# Fitting a nanobody to a DUF2835 family protein

How can a binder cover greasy side chains while also satisfying the backbone groups and charges that lie among them? That is the problem posed by this site on a DUF2835 family protein from Catenovulum, where strands, helices and loops meet. The binder is a 126-residue nanobody. All structures and binding effects described here are computed estimates that only experiments could confirm.

Target sequence: MSYYQIYFFSLDVSYQECSVFYTGQLPNVLLISECGKRIQVPTSNLRRFINSSGLKGRFRMLVDSNNKIMSFEQTS

Starting nanobody: QVQLVESGGGLVQAGDSLRLSCAASGRSISLDTFGWFRQALGKEREFVAVINVLLNQKYYTDSVKGRFTISRDNAKNTVYLQMNSLKPEDTAVYYCARLKDSDGIWVIYEEDYDYWGQGTQVTVSS

This is the structural model for those sequences.
């Protein structure tokens, strides 16, 4: 049986503000989950979700018992 | 590298509102995460609210949800705590703090703040 925790994140970054994700100045970003957990992820994990509206939506992360990210996907 | 100065505290009556400001200097707030904490006389300092400025993500302790709003103004390099419907139990010294830039270690629900302001007193009378 696999044990993991599920976290949800809401992101709301305008398209203009997303430029920082491409400068190399921010290799990691600290996310705050809807339940208050703080999880640092590589910025590259966020770039694939950027579109003409920016980085906006709700995301689900699965984290195993060793605090490793199993998945990070947009749900809405 | 960053200096934080809180302001906006004072003496108010229950039901009133106050807005606290946390003015930062030495570094732009735009990529950082900031928290508000409070410490009542004779008690341990407790978490109130946190904002990731870039992502506009916010989280609040249960006792202030719906009454307090954390926000930021990048142009003024300032983080705010809007406190509505104040209660006597909100009486405390309020501190703002910046989350440590550190090290890329994986952090789940850990408070690791490296710069703190001096605090501002909020007193709510009945």
């Amino acid at each position: 049986m696999s044990y993991y925790q599920i976290y949800f994140f809401s992101l709301d970054v305008s398209y203009q503000e997303c430029s920082v994700f491409y400068t190399g100045q921010l290799p990691n970003v600290l996310l705050i989950s809807e339940c208050g957990k703080r999880i640092q992820v590589p910025t590259s994990n966020l770039r694939r979700f950027i579109n003409s509206s920016g980085l906006k939506g709700r995301f689900r992360m699965l984290v195993d018992s060793n605090n490793k990210i199993m998945s990070f996907e947009q749900t809405s | 590298q960053v200096q934080l100065v809180e302001s906006g505290g004072g003496l108010v009556q229950a039901g009133d509102s106050l807005r606290l400001s946390c003015a930062a200097s030495g570094r732009s707030i735009s990529l950082d995460t900031f928290g508000w904490f409070r410490q009542a006389l004779g008690k341990e300092r407790e978490f109130v609210a946190v904002i990731n400025v870039l992502l506009n993500q916010k989280y609040y302790t249960d006792s202030v949800k719906g009454r307090f709003t954390i926000s930021r103004d990048n142009a003024k390099n300032t983080v705010y705590l809007q406190m509505n419907s104040l209660k006597p139990e909100d009486t405390a010294v309020y501190y703002c703090a910046r989350l440590k830039d550190s090290d890329g270690i994986w952090v789940i629900y850990e408070e690791d703040y490296d710069y703190w302001g001096q605090g501002t007193q909020v007193t709510v009378s009945s």

Numbering runs sequentially along each chain, without an antibody scheme. At the start, the binder's CDR2 loop makes most of the contacts, lying against target residues that include Leu11, Phe21, Leu31 and Ile32. CDR1 touches the target's Val20, and CDR3 reaches its Arg38.

Each variant is made from, and compared with, the best design so far, called the template. Substituted residues always belong to the binder, and the residues they contact belong to the target.

## Tyr109Gly

Tyr109, in CDR3, has no steady contact with the target. Is binding lost with Tyr109Gly?

Yes, predicted binding declines, and the variant cannot be placed confidently on the target. No lost contact explains this, though glycine may loosen a loop that the tyrosine ring supports.

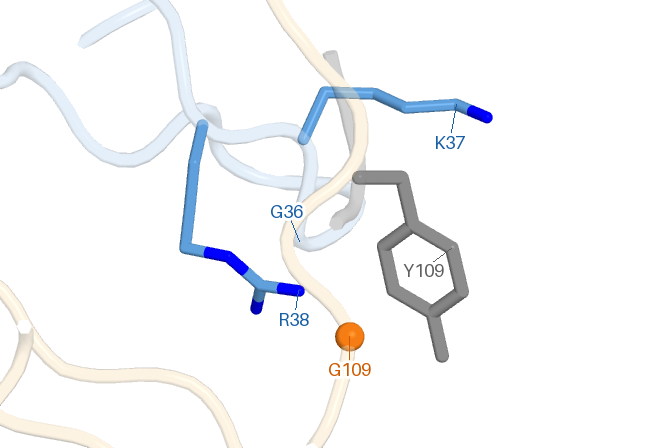
Tyr109Gly, laid onto the template's pose near Gly36, Lys37 and Arg38, with the old side chain gray, the new residue orange and target residues blue. Throughout, dashed lines are the polar contacts of just the one model drawn; the discussion ignores those that don't recur across predictions.

## Ile105His/Val107Gln

Neither of these CDR3 residues touches the target consistently. For binding, is Ile105His/Val107Gln an upgrade or a downgrade?

It is a large predicted downgrade, with no reliable binding pose. Both substitutions replace branched hydrocarbons with polar groups, which might disturb the loop, but their effects cannot be separated.

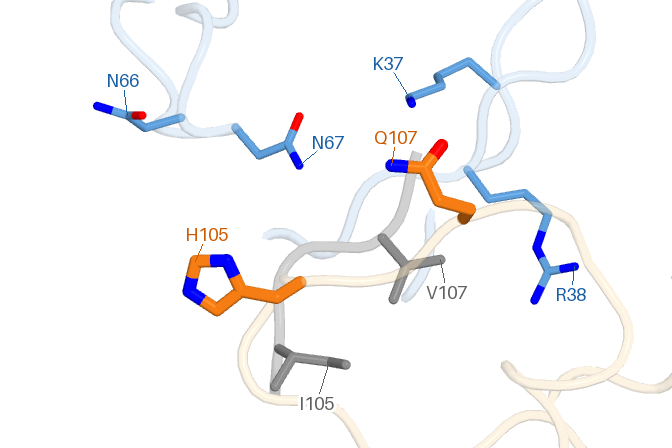
Ile105His/Val107Gln, with the target's Lys37, Arg38, Asn66 and Asn67.

## Leu55Phe/Val107Pro

The binder's Leu55, in CDR2, rests against the target's Leu11, Val29 and Leu31, while Val107 makes no lasting contact. Does Leu55Phe/Val107Pro compromise recognition?

No, predicted recognition improves greatly, and this variant becomes the template. Phe55 keeps the leucine's partners, extends to Val13, Phe21 and Leu46, and forms a backbone-to-backbone hydrogen bond with Asp12. Pro107 meets Lys37, and the binder's Ser102 and Gly104 gain backbone hydrogen bonds to Arg38.

The larger ring plausibly fills the hydrophobic patch more completely, while proline may stiffen CDR3 in a useful shape. Since they arrive together, neither can be credited alone.

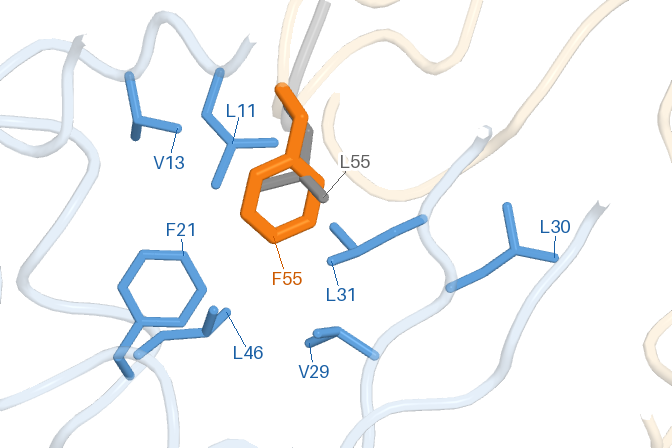
Leu55Phe, with the target's Leu11, Val13, Phe21, Val29, Leu31 and Leu46.

## Leu99Phe/Ile105Pro

In the new template, CDR3's Leu99 lies against Leu30 and Arg38, and Ile105 now touches Tyr7, Lys37, Ile39 and Asn67. Does Leu99Phe/Ile105Pro make the binder stick better?

No, it is predicted to bind much worse. Phe99 keeps the same partners, but Pro105 loses steady contact, and the bonds from the binder's Ser102 and Gly104 to Arg38 disappear. Proline may distort this stretch of backbone, the ring at 99 may crowd it, or both.

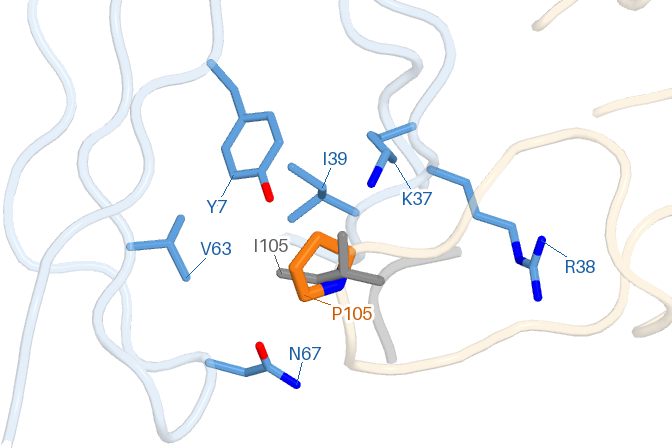
Ile105Pro, with the target's Tyr7, Lys37, Arg38, Ile39 and Asn67.

## Tyr59Asn/Glu111Tyr

Tyr59, in CDR2, covers the target's loop residue Cys35 and neighboring Gly36. Glu111, in CDR3, forms a salt bridge with Arg38. What does Tyr59Asn/Glu111Tyr do to the strength of the complex?

It weakens the modelled complex sharply and leaves the pose uncertain. Asparagine lacks the ring's broad surface, and tyrosine cannot supply glutamate's charge, so either loss could be responsible.

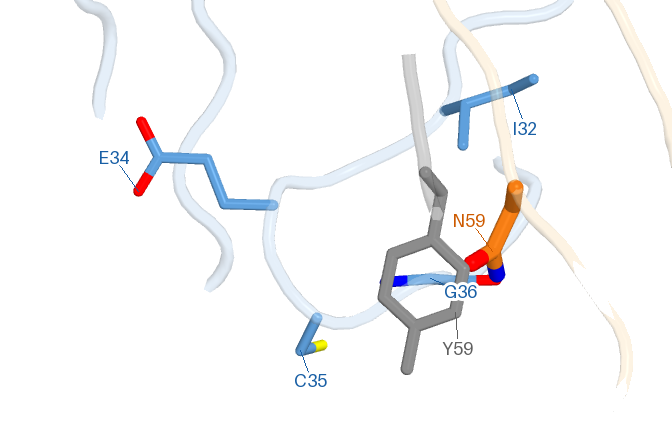
Tyr59Asn, with the target's Ile32, Glu34, Cys35 and Gly36.

## Leu99Ala

The template's Leu99 sits against Leu30 and Arg38. Is binding lost when Leu99Ala trims it to a methyl group?

Yes, predicted binding falls steeply, and no dependable pose emerges. Alanine is probably too short to reach the target leucine or the hydrocarbon stem of the arginine.

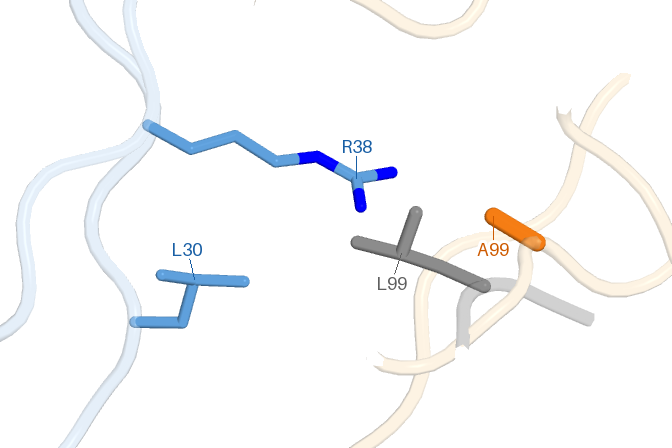
Leu99Ala, with the target's Leu30 and Arg38.

## Ile105Thr

Ile105 contacts Tyr7, Lys37, Ile39 and Asn67. Is Ile105Thr an upgrade or a downgrade?

Neither; the prediction is a sideways move, and the template stays. Thr105 hydrogen-bonds to Arg38, both backbone to backbone and through a further bond. The binder's Lys100 gains a backbone bond to that arginine as Gly104 loses one, while its Leu54 reaches Glu17 and its Pro107 reaches Gly36. Threonine keeps isoleucine's branched shape, and new polar contacts may offset the lost packing.

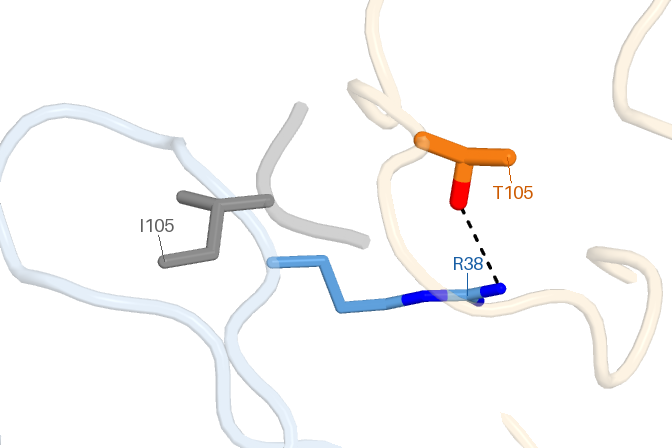
Ile105Thr beside the target's Arg38, with the old binder laid onto the new pose.

## Phe55Glu/Asp103Asn

Phe55 nestles in the hydrophobic patch around Leu11, Phe21 and Leu46, and CDR3's Asp103 makes a backbone hydrogen bond to Arg38. Does Phe55Glu/Asp103Asn compromise recognition?

Yes, predicted recognition suffers badly, and the binder has no convincing placement. Burying a carboxylate among hydrocarbons is costly, which makes Glu55 the likelier cause, although Asn103 is not tested alone.

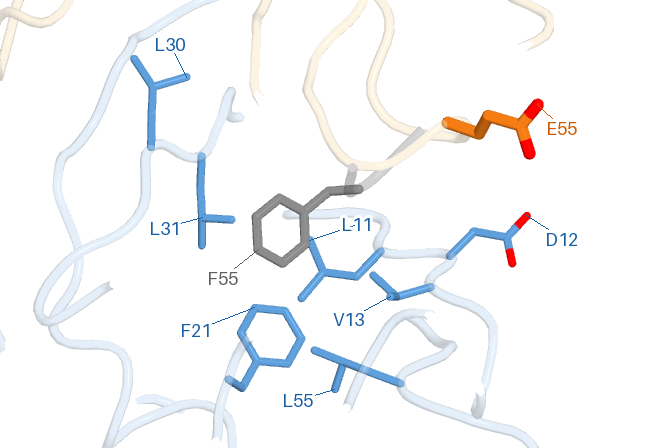
Phe55Glu, laid onto the template's pose among the target's Leu11, Asp12, Val13, Phe21 and Leu31.

## Tyr59Ile/Ile105Asn

Tyr59 lies over Cys35 and Gly36, and Ile105 against Tyr7, Lys37, Ile39 and Asn67. Would Tyr59Ile/Ile105Asn help the binder hold on?

No, binding is expected to be far worse, and the pose is unresolved. Both variants that remove Tyr59 fare poorly, hinting that its ring matters, but each carries a second substitution. Here asparagine also gives up the branching next to the backbone that isoleucine and threonine share.

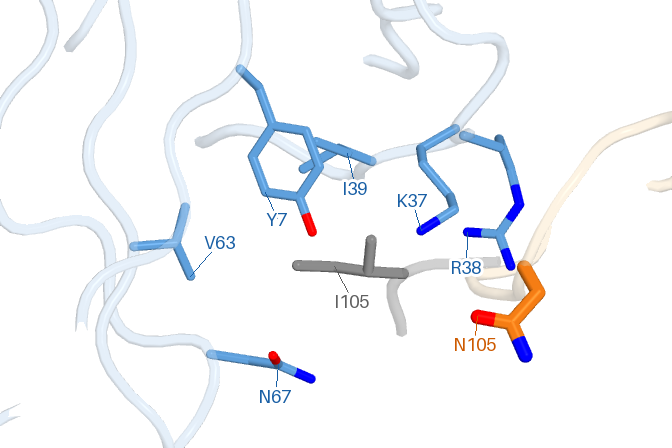
Ile105Asn, laid onto the template's pose near the target's Tyr7, Lys37, Arg38, Ile39 and Asn67.

## Asp112Asn

Asp112, in CDR3, makes no regular contact with the target. What does Asp112Asn do to the strength of the complex?

It strengthens the predicted complex, and this variant becomes the template. Asn112 still does not engage the target, so the differences lie elsewhere. The binder's Thr33 gains a hydrogen bond to Arg38, and its Leu54 meets Glu17. Its Tyr59 trades packing on Cys35 and Gly36 for a hydrogen bond to the Ile32 backbone, and its Gln57 leaves the target's Leu31.

Removing a charge from the acidic end of CDR3 may let the loops settle differently, but the contacts do not establish the cause.

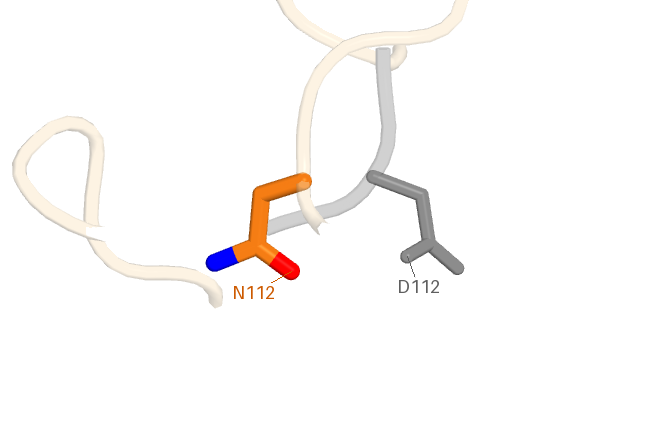
Asp112Asn, with no target residue close enough to be drawn.

## Thr33Glu

Thr33, in CDR1, now hydrogen-bonds to Arg38. Is binding lost with Thr33Glu?

Yes, predicted binding drops heavily. Glu33 lies against Leu30 and forms no salt bridge with the arginine. The binder also loses its contacts from Leu54 to Glu17 and Asn56 to Asp12, along with Tyr59's bond to the Ile32 backbone. Glutamate seems too long for this spot, where an opposite charge nearby is no guarantee of pairing.

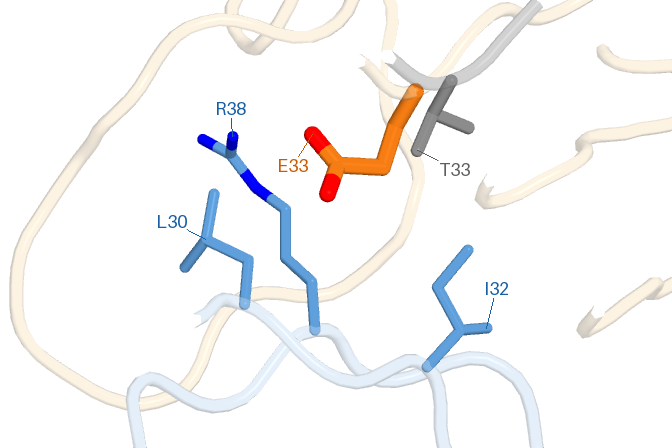
Thr33Glu, with the target's Leu30, Ile32 and Arg38.

## Asp103Gly/Trp106Tyr

In this template, Asp103 touches Gln40 and hydrogen-bonds to its backbone, while Trp106, also in CDR3, spans Cys35, Gly36 and Lys37. Is Asp103Gly/Trp106Tyr a step up or down?

Neither; predicted binding is about level, so the template stays. Gly103 makes a backbone bond to Arg38, and the smaller Tyr106 retains only Lys37. The binder's Tyr59 returns to Cys35 and Gly36, perhaps compensating, and its Gln57 regains the target's Leu31. The Thr33 and Tyr59 hydrogen bonds are lost, as is the contact between the binder's Leu31 and the target's Leu26.

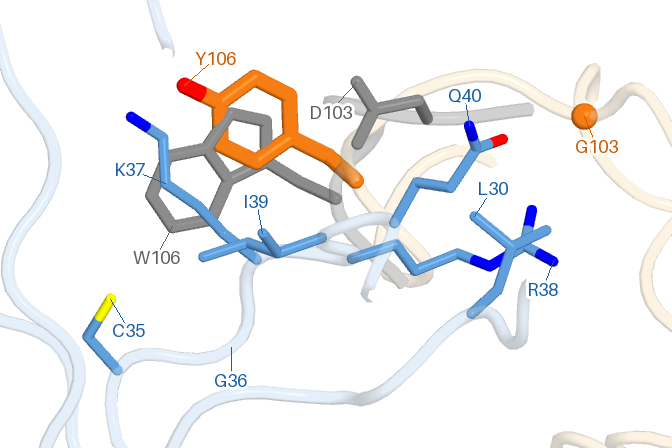
Asp103Gly/Trp106Tyr, with the target's Cys35, Gly36, Lys37, Arg38 and Gln40.

## Leu99Tyr

Leu99 now rests on Arg38 alone. Does Leu99Tyr compromise recognition?

Yes, severely, according to the prediction. Tyr99 still touches Arg38, but the binder's Thr33 loses its bond to that residue, and its Tyr59 shifts from the Ile32 backbone to Cys35. Similar shifts are tolerated in the previous variant, so they do not fully explain the decline. Taken with the alanine and phenylalanine variants, the result suggests a space suited to leucine's size and shape.

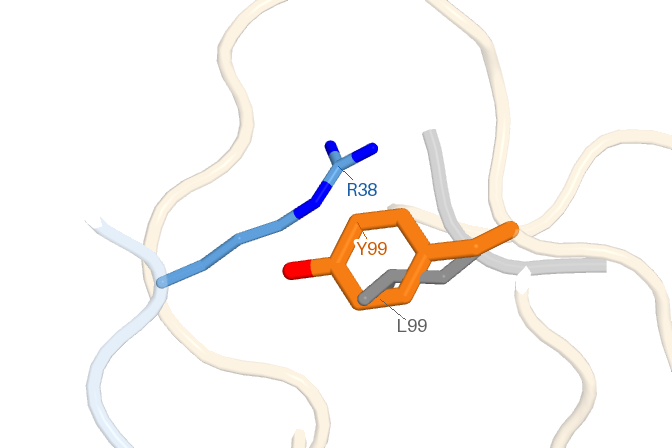
Leu99Tyr, with the target's Arg38.

## Gln57Phe

Gln57, in CDR2, hydrogen-bonds to the backbones of Ser10 and Ile32 and packs against Leu11 and Ile32. Does Gln57Phe give a better grip?

No, the computed binding is much poorer, with no trustworthy pose. A phenyl ring cannot replace the amide's hydrogen bonds, so despite the greasy neighbors it probably leaves target backbone groups covered but unsatisfied.

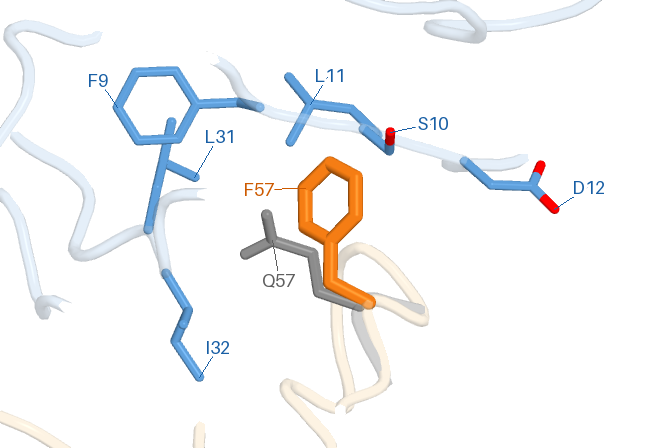
Gln57Phe, laid onto the template's pose near the target's Ser10, Leu11, Leu31 and Ile32.

## Leu54Glu

Leu54, in CDR2, leans on Val13 and the helix residues Glu17 and Phe21. How does Leu54Glu affect the strength of the complex?

It is predicted to weaken it greatly, and the binder's position becomes uncertain. Glutamate would put a charge against a nonpolar surface and close to the like-charged Glu17, and both are likely to be costly.

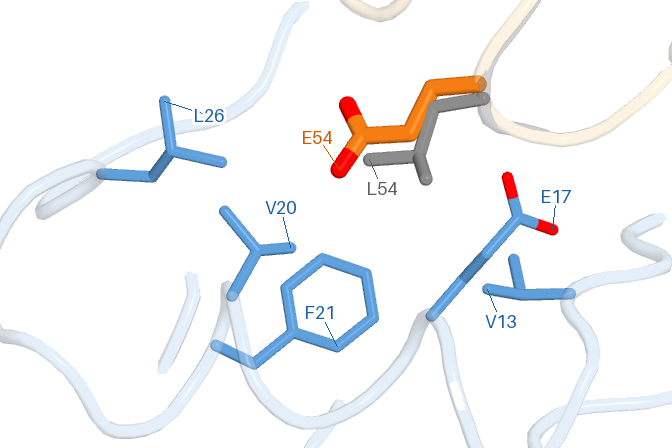
Leu54Glu, laid onto the template's pose near the target's Val13, Glu17, Val20 and Phe21.

## Asp101Asn

Asp101, in CDR3, touches Leu30 and forms a salt bridge with Arg38. Is binding lost with Asp101Asn?

No, predicted binding is preserved, with no gain to displace the template. Asn101 keeps the Leu30 contact and hydrogen-bonds to Arg38, suggesting that a well-placed polar group suffices here without a charge.

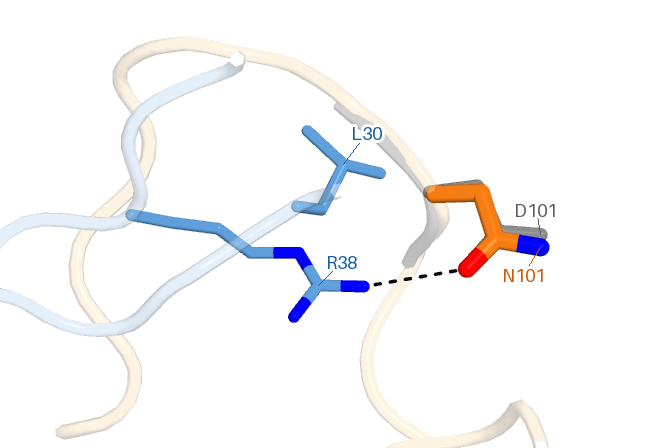
Asp101Asn, with the target's Leu30 and Arg38.

## Ser102Ala

Ser102, in CDR3, only grazes Leu30 and Arg38. Is Ser102Ala an upgrade or a downgrade?

Neither; the computed outcome is about the same, and the template is kept. Alanine brushes the same residues just as lightly, so the hydroxyl appears dispensable.

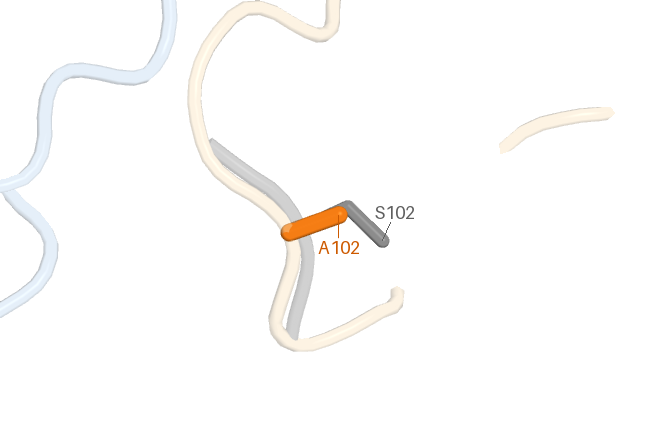
Ser102Ala, with no target residue near enough to be drawn.

## What this target wants from a binder

The best design carries Leu55Phe/Val107Pro/Asp112Asn. It is predicted to bind far better than the starting nanobody, with a confidently modelled interface.

Final nanobody: QVQLVESGGGLVQAGDSLRLSCAASGRSISLDTFGWFRQALGKEREFVAVINVLFNQKYYTDSVKGRFTISRDNAKNTVYLQMNSLKPEDTAVYYCARLKDSDGIWPIYEENYDYWGQGTQVTVSS

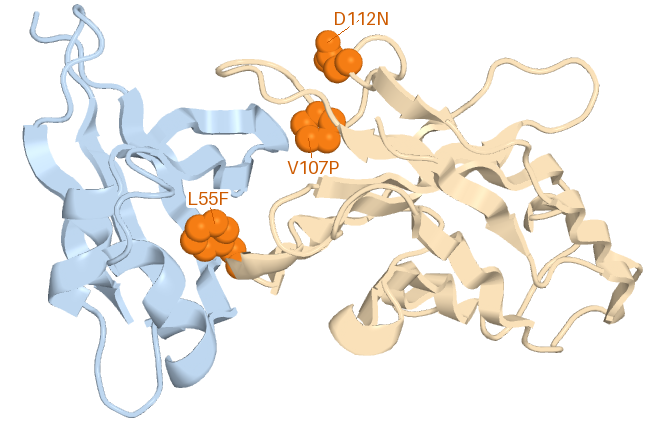
The final complex, with the target pale blue, the binder pale orange and the side chains that differ from the start as orange spheres.

In CDR2, the predictions favor hydrophobic side chains at binder positions 54 and 55: leucine against the target's helix, and phenylalanine in the patch formed by Leu11, Val13, Phe21, Val29, Leu31 and Leu46. Beside them, they favor a glutamine at 57 that can bond to the target's backbone and, less certainly, tyrosine at 59.

The other anchor is the target's Arg38, met by the binder's small polar Thr33, its medium-sized Leu99, aspartate or asparagine at 101, and the CDR3 backbone. The predictions also favor neutral Asn112, and Pro107 in the company of Phe55. They tolerate alanine at 102, threonine at 105, and glycine at 103 together with tyrosine at 106.

They disfavor glutamate at binder positions 33, 54 and probably 55, phenylalanine at 57, and either alanine or an aromatic ring at 99. Positions without steady target contacts also call for care, since substitutions at 109 and 112 both shift the predicted binding.